The starting design was an antibody Fv modelled against a peptide ABC transporter substrate-binding protein from Cyanobacteriota. It sat across a strand region of the target and the start of a helix.

Target sequence: MAKDCLIEPLNDTQPDSDPTDDRENREPVRIMVVGSRQGITTVVNWLVRLGFAQMADWSDLQRAPNTGQWMRVLTKWLHKN

Starting design: VH: DVQLQESGPSLVKPSQTLSLTCSVTGDSVTSGLRSWIRKFPGNRLEYMGYVESDGLTAYNPSLKSRISITRDTSKNQYYLDLNSVTTEDTATYYCANMDDFYWGQGTLVTVSA VL: DIVLTQSPATLSVTPGNSVSLSCRASQSVIKNLHWYQQKSHESPRLLIKYATTRASGIPSRFSGSGSGTDFTLSINSVETEDFGMYFCQQDFTEKFTFGGGTKLEIK

Structure prediction before any mutation:
Amino acid sequence: MAKDCLIEPLNDTQPDSDPTDDRENREPVRIMVVGSRQGITTVVNWLVRLGFAQMADWSDLQRAPNTGQWMRVLTKWLHKN
Amino acid sequence: DVQLQESGPSLVKPSQTLSLTCSVTGDSVTSGLRSWIRKFPGNRLEYMGYVESDGLTAYNPSLKSRISITRDTSKNQYYLDLNSVTTEDTATYYCANMDDFYWGQGTLVTVSA
Amino acid sequence: DIVLTQSPATLSVTPGNSVSLSCRASQSVIKNLHWYQQKSHESPRLLIKYATTRASGIPSRFSGSGSGTDFTLSINSVETEDFGMYFCQQDFTEKFTFGGGTKLEIK
Repeated sequence: MAKDCLIEPLNDTQPDSDPTDDRENREPVRIMVVGSRQGITTVVNWLVRLGFAQMADWSDLQRAPNTGQWMRVLTKWLHKN
Repeated sequence: DVQLQESGPSLVKPSQTLSLTCSVTGDSVTSGLRSWIRKFPGNRLEYMGYVESDGLTAYNPSLKSRISITRDTSKNQYYLDLNSVTTEDTATYYCANMDDFYWGQGTLVTVSA
Repeated sequence: DIVLTQSPATLSVTPGNSVSLSCRASQSVIKNLHWYQQKSHESPRLLIKYATTRASGIPSRFSGSGSGTDFTLSINSVETEDFGMYFCQQDFTEKFTFGGGTKLEIK
């Protein structure tokens, strides 16, 4: 079965900052946490507590199509090397 | 065959609690997205809330202080309680599994003195 | 809240003609948009799930298109049994919402 439908990203967002051309040297990496609403909340809270991301960096809860599961999406903008 | 059937009173007085039962046959009440939806006079549909397989609920914020959705797995039923009703709660109430898109037939509940 | 705006509110059509019904979301719901038909005194009937997937048993004259914010339900060669109300519904966010509906009536 097509398991990639369970994790298909729903939206792609870009940072709202205006540094000097940093956008040309960055690439987006999306992190998706998929599961139950409670499970996602647990994992996202843990990652925020560890300093991996801020709560506001995560998308709101979204429903994954055809699965009955939920997801949150985080975009990390990484410097290219 | 999967069937959902609403039951409960057709007339409720203002300030009372509206209580409805959804009886599920051919499917487990612990699977799918067990929902309550209502249709007001004038054809406006409102999603009231749901309970998921793990028992976690979500409620429409406009109803959150008044609504409760519960289930009884031994009877394969789930329930709607809506407290402190007014005439504006007069509607046709549906139970539905919104993961698999099965609906009950609906039951008209009138709130009047 | 995601507001779903359906247009037109009423659509009069002669059987045999084709029509398109619009549903516009106030923010993107990707493809988490479903279409229902509801006839008088009946429960809603699923026509299209996830914007484009026809539900089991639905005639091929029904089709759905769109993603994001703009969605269309198309009925090719309307039949007399197709008259009634049509609703769109999103289940993208935790608060699921319905559109206001389009009434399809005989001209």

Positions are numbered sequentially along each chain, and antibody residues are labelled heavy-chain or light-chain. Two target arginines anchored the interface: R37 formed salt bridges with heavy-chain E52 and light-chain E94, and R63 with heavy-chain D99 and light-chain D91. Heavy-chain Y50 and light-chain F96 rested against target W70.

All structures and binding outcomes here were computed, not measured. Each design was built on the best so far, called the working design.

## Design 1: heavy-chain 52

The heavy-chain E52->D variant was predicted to bring neither gain nor loss, and was not kept. The shorter acid in CDR-H2 retained the salt bridge to target R37 but gave up a hydrogen bond to W70. Nearby contacts rearranged, apparently evening things out.

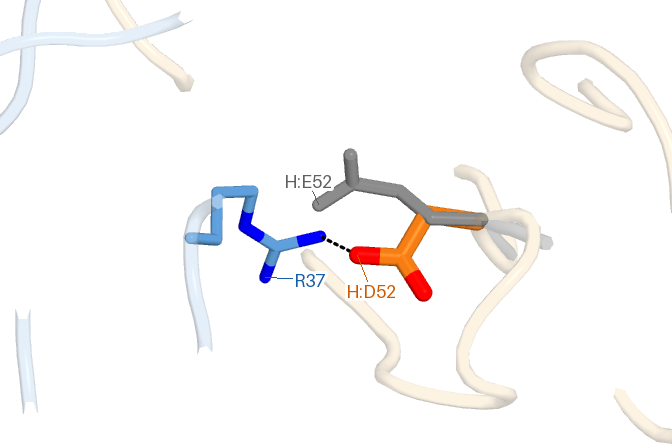
Heavy-chain E52->D beside target R37, with the old side chain gray, the new one orange and target residues blue. Throughout, dashed lines are the polar contacts of just the one model drawn; the description keeps to bonds found in a majority of the models.

## Design 2: light-chain 96

Light-chain F96->W greatly weakened predicted binding and was dropped. The phenylalanine in CDR-L3 had lain against target W70, whereas the mutant could not be placed reliably on the target. This site may tolerate little change in ring size or shape.

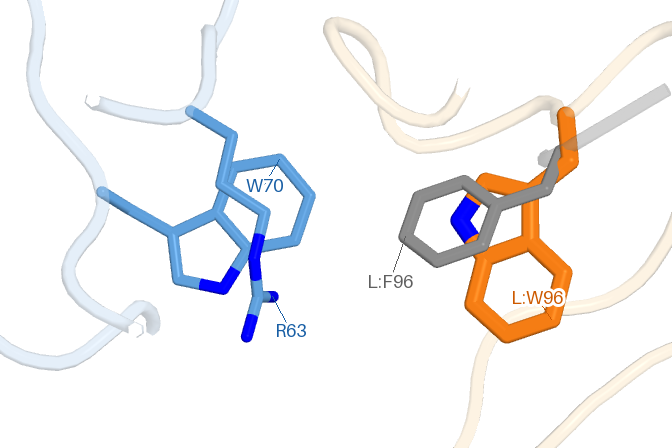
Light-chain F96->W with target R63 and W70.

## Design 3: light-chain 28, 91 and 92

Following light-chain S28->A, D91->Y and F92->R, the target was expected to be bound far worse, so the working design stood. No dependable pose emerged. Light-chain S28 had made no lasting contact, but light-chain D91 and F92 had both held target R63. Removing an acid and adding a positive charge beside that arginine was plausibly costly.

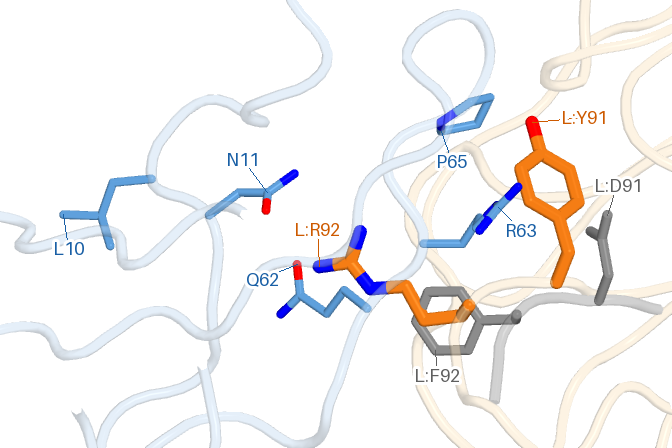
Light-chain D91->Y and F92->R near target Q62, R63 and P65.

## Design 4: heavy-chain 56

Variant heavy-chain L56->M was modelled as equivalent to the working design and was set aside. Leucine had touched target R37 and made a backbone hydrogen bond to it. The more flexible methionine leaned on Q38 instead, seemingly a fair trade.

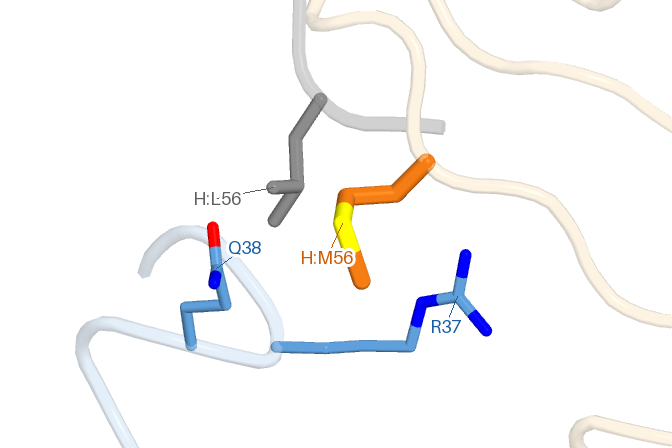
Heavy-chain L56->M with target R37 and Q38.

## Design 5: heavy-chain 33, light-chain 30 and 32

Applied together, heavy-chain L33->W and light-chain I30->L and N32->F favored predicted binding, and became part of the working design. These CDR1 positions had at most grazed the target. Now the tryptophan reached target L61 and W70, the leucine met P65, and the phenylalanine covered R63 and G68.

The antibody repositioned, and heavy-chain D99 lost its salt bridge to target R63. The added nonpolar contact probably outweighed that loss, though no single mutation can be credited.

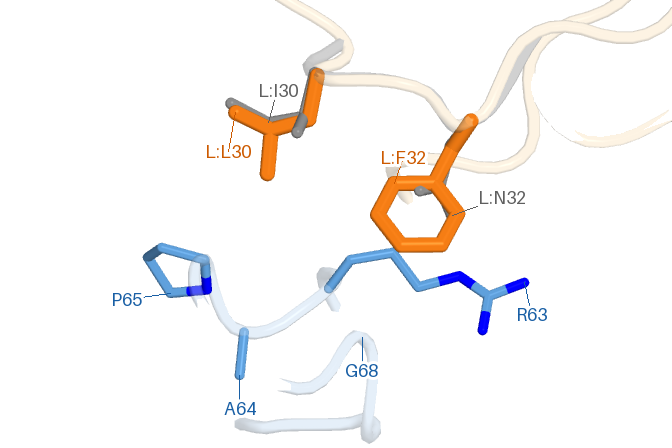
Light-chain I30->L and N32->F against target R63, A64, P65 and G68.

## Design 6: heavy-chain 52, light-chain 30 and 32

The variant with heavy-chain E52->D and light-chain L30->N and F32->N was predicted to bind worse and was discarded. The aspartate still paired with target R37, but the pose moved, and the small, polar asparagines let go of target P65 and G68. That stretch seems to prefer hydrophobic cover.

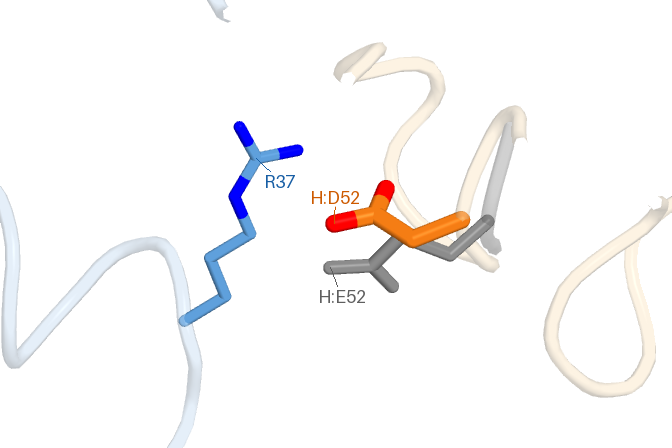
Heavy-chain E52->D beside target R37.

## Design 7: heavy-chain 50 and 57, light-chain 94

Heavy-chain Y50->W and T57->R with light-chain E94->Y weakened predicted binding and were not kept. In an altered pose, all three new residues reached target I7, and the arginine paired with target D4. The tyrosine removed a like-charge encounter with target D60, but the glutamate's hydrogen bonds to L61 disappeared, as did the salt bridge from light-chain K95 to target D60. Reaching the target's N-terminal segment apparently did not compensate.

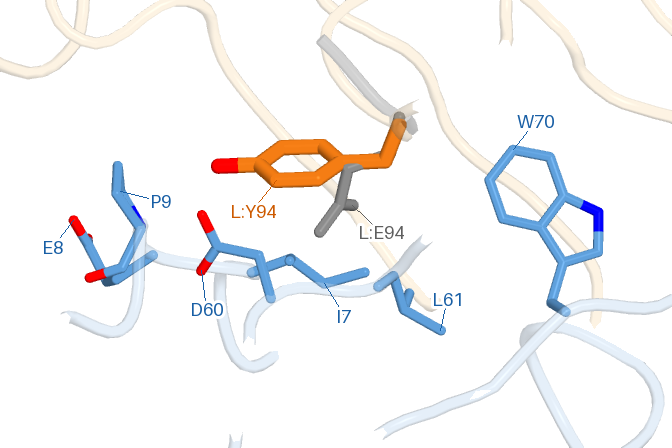
Light-chain E94->Y among target I7, D60, L61 and W70.

## Design 8: heavy-chain 52

Following heavy-chain E52->D alone, the target was expected to be bound better, and the mutation joined the working design. Both acids lay against target R37 and formed a salt bridge with it, so the contacts do not explain the gain. The same swap had been neutral in design 1; perhaps the shorter side chain suited the pose adopted in design 5.

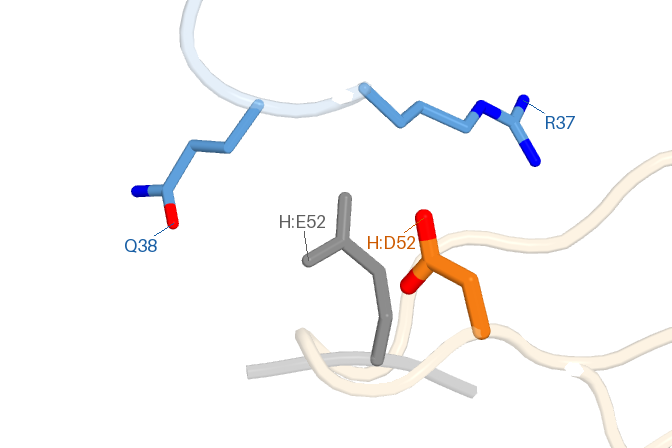
Heavy-chain E52->D with target R37 and Q38.

## Design 9: heavy-chain 50, light-chain 92 and 93

The variant combining heavy-chain Y50->R with light-chain F92->Y and T93->D was modelled as a severely compromised binder and was dropped. The new tyrosine preserved the contacts with target Q62 and R63, and the aspartate settled against Q62. At heavy-chain 50, however, both the hydrogen bond and the packing with target R37 vanished as the pose changed. Replacing a ring with a positive charge near that arginine is the likeliest problem.

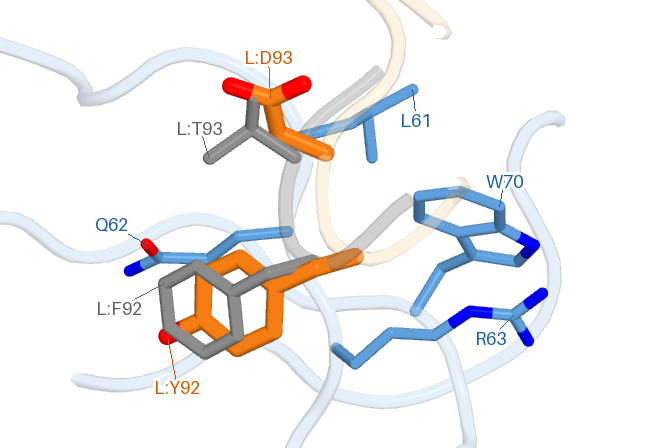
Light-chain F92->Y and T93->D with target L61, Q62, R63 and W70.

## Design 10: heavy-chain 54 and 56, light-chain 92

Applied to the working design, heavy-chain D54->N and L56->F with light-chain F92->Y disfavored predicted binding and were left behind. The asparagine and tyrosine added hydrogen bonds to target Q38 and Q62, respectively. But the phenylalanine met target T41 where leucine had met R37, and heavy-chain Y50 and D52 stopped pressing against that arginine. Despite new contacts from heavy-chain W33 and D99, the rearranged site around target R37 may have fitted less well.

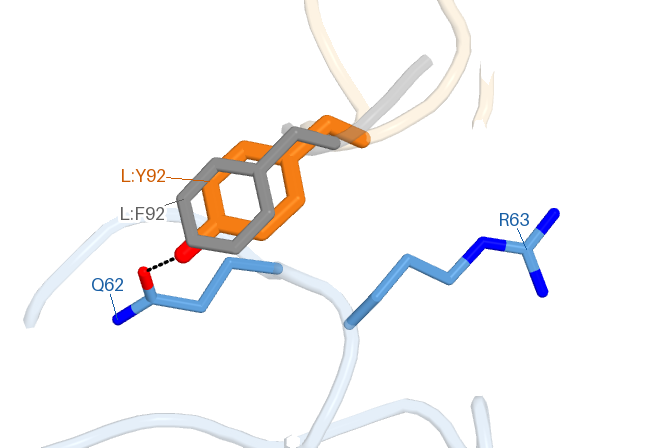
Light-chain F92->Y with target Q62 and R63.

## Design 11: heavy-chain 50 and 100, light-chain 30

The variant with heavy-chain Y50->F and D100->K and light-chain L30->Y was predicted to bind better and became the working design. Phenylalanine stayed against target R37 without the tyrosine's hydrogen bond. Light-chain Y30 lay on target P65, which leucine had by then only brushed; aromatic rings often pair well with proline. Heavy-chain 100, in CDR-H3, made no consistent contact before or after.

The pose also adjusted, bringing heavy-chain W33 onto target R63 and easing light-chain E94 away from the like-charged target D60. The gain belongs to the set as a whole.

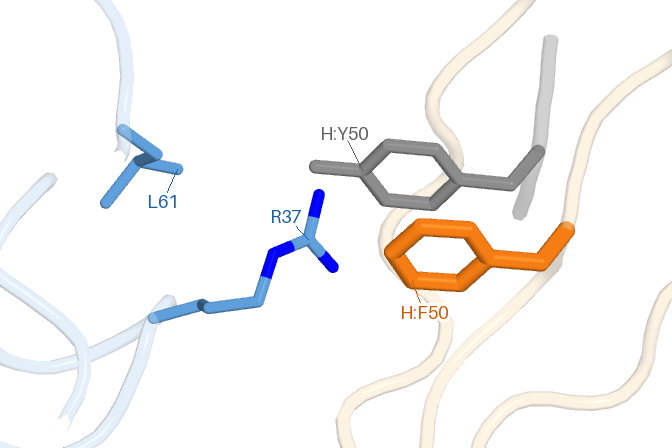
Heavy-chain Y50->F with target R37 and L61.

## Design 12: heavy-chain 52, light-chain 30 and 92

Heavy-chain D52->Q with light-chain Y30->I and F92->V sharply weakened predicted binding and was not carried forward. Neutral glutamine replaced the salt bridge to target R37 with hydrogen bonds to R37 and T41. Isoleucine still reached target P65, valine lost Q62, and both touched L6 as the antibody moved. The missing charge pair and smaller side chains could each have contributed.

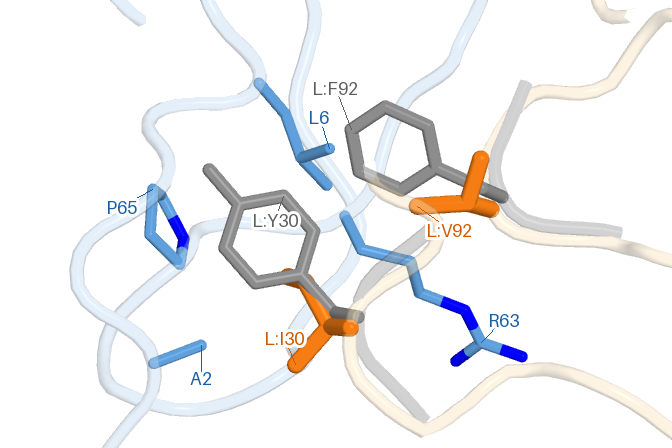
Light-chain Y30->I and F92->V with target L6, R63 and P65.

## Design 13: heavy-chain 34 and 53, light-chain 30

Following heavy-chain R34->W and S53->G and light-chain Y30->L, the target was expected to be bound about as well, so the working design stayed. Neither heavy-chain position engaged the target in either form. Leucine maintained contact with target P65, suggesting that a ring is optional there.

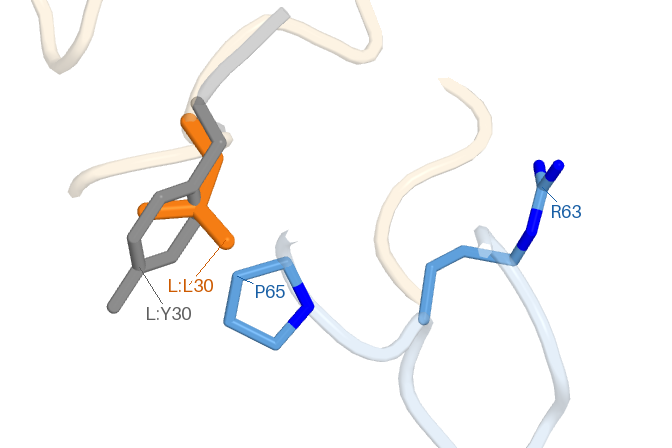
Light-chain Y30->L with target R63 and P65.

## Design 14: light-chain 30, 32 and 96

Variant light-chain Y30->M, F32->E and F96->Y was modelled as a much poorer binder and was discarded. Methionine stayed on target P65. Glutamate gained a salt bridge to target R63 but abandoned the phenylalanine's coverage of A64, P65 and G68, while the new tyrosine lost W70. An extra charge pair seems to have been a poor substitute for those ring contacts.

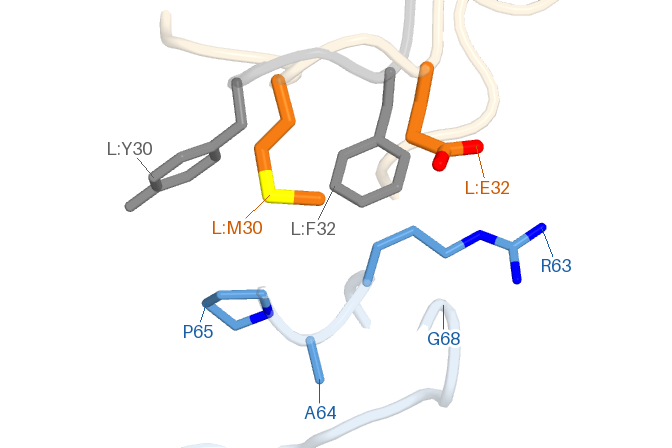
Light-chain Y30->M and F32->E with target R63, A64, P65 and G68.

## Design 15: heavy-chain 33 and 57, light-chain 95

Applied together, heavy-chain W33->F and T57->V with light-chain K95->G disfavored predicted binding and were dropped. Valine retained the hydrogen bond to target R37, as a backbone interaction allows. The smaller ring reached target W70 but no longer R63, and glycine removed the salt bridge to D60. Either loss could have mattered.

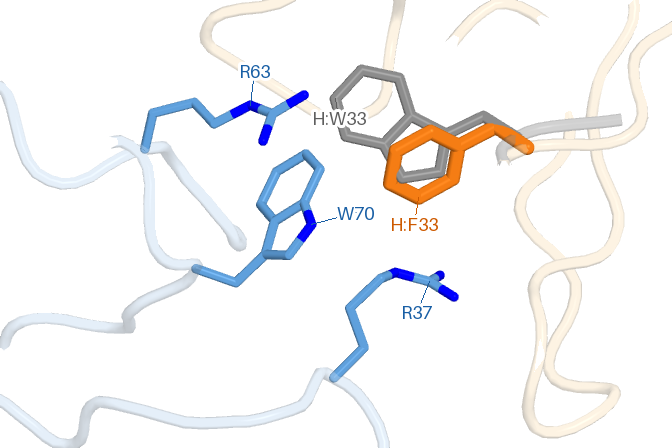
Heavy-chain W33->F with target R37, R63 and W70.

## Design 16: heavy-chain 50, light-chain 50 and 94

The variant with heavy-chain F50->W and light-chain Y50->P and E94->P was predicted to bind worse and was set aside. Tryptophan held target R37 and added W70, but the proline in CDR-L2 lost the tyrosine's hydrogen bond to R63. Light-chain P94 still touched target L61 and W70. Lacking both a charge and an amide hydrogen, though, it gave up the R37 salt bridge and the backbone bond to L61, which probably hurt.

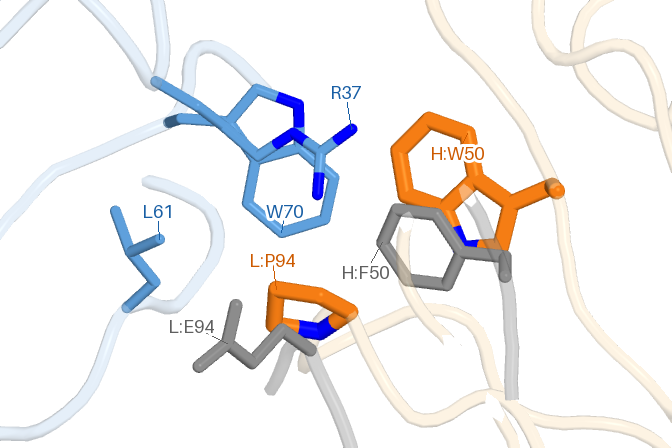
Heavy-chain F50->W and light-chain E94->P with target R37, L61 and W70.

## Design 17: heavy-chain 56, light-chain 92 and 96

Heavy-chain L56->S with light-chain F92->D and F96->N weakened predicted binding and was not kept. Serine lost target R37 and Q38, and asparagine lost W70. In the resulting pose, aspartate paired with target K3 and kept the backbone bond to R63, but no longer covered Q62 or R63. Exchanging large hydrophobic side chains for small polar ones likely left the interface underfilled.

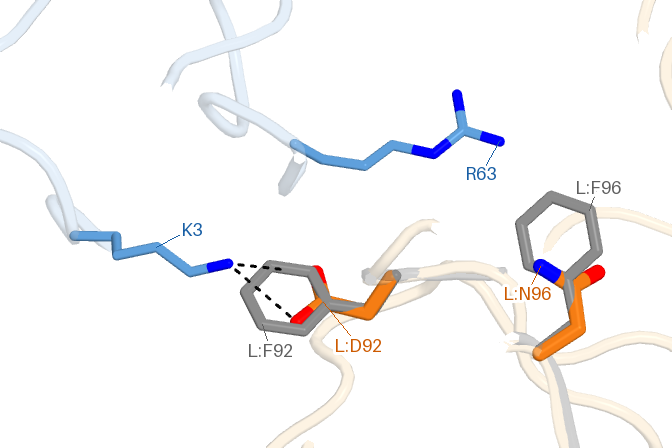
Light-chain F92->D and F96->N with target K3 and R63.

## What this target wants

The best overall was design 11, carrying heavy-chain L33->W, Y50->F, E52->D and D100->K, and light-chain I30->Y and N32->F. It was predicted to bind far better than the start, with moderate confidence in its modelled interface.

Final design: VH: DVQLQESGPSLVKPSQTLSLTCSVTGDSVTSGWRSWIRKFPGNRLEYMGFVDSDGLTAYNPSLKSRISITRDTSKNQYYLDLNSVTTEDTATYYCANMDKFYWGQGTLVTVSA VL: DIVLTQSPATLSVTPGNSVSLSCRASQSVYKFLHWYQQKSHESPRLLIKYATTRASGIPSRFSGSGSGTDFTLSINSVETEDFGMYFCQQDFTEKFTFGGGTKLEIK

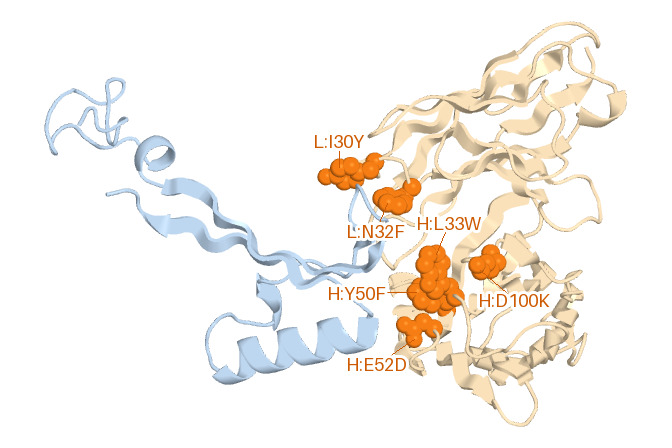
The whole final complex, with the target pale blue, the antibody pale orange and side chains that differ from the start as orange spheres.

The predictions favor meeting both target arginines with acids and rings. Target R37 took heavy-chain D52 and light-chain E94 as charge partners, with heavy-chain F50 and L56 alongside. Target R63 paired with light-chain D91, hydrogen-bonded to light-chain Y50, and was flanked by heavy-chain W33 and light-chain F32 and F92.

Elsewhere, they favor phenylalanine at light-chain 96 against target W70, a hydrophobic or aromatic residue at light-chain 30 over target P65, and lysine at light-chain 95 opposite target D60.

They argue against adding positive charge beside the arginines, removing their acid partners, altering light-chain F96, or trading broad hydrophobic contact for isolated polar bonds. Most mutations came in groups, so these preferences are firmer as a pattern than at any one position.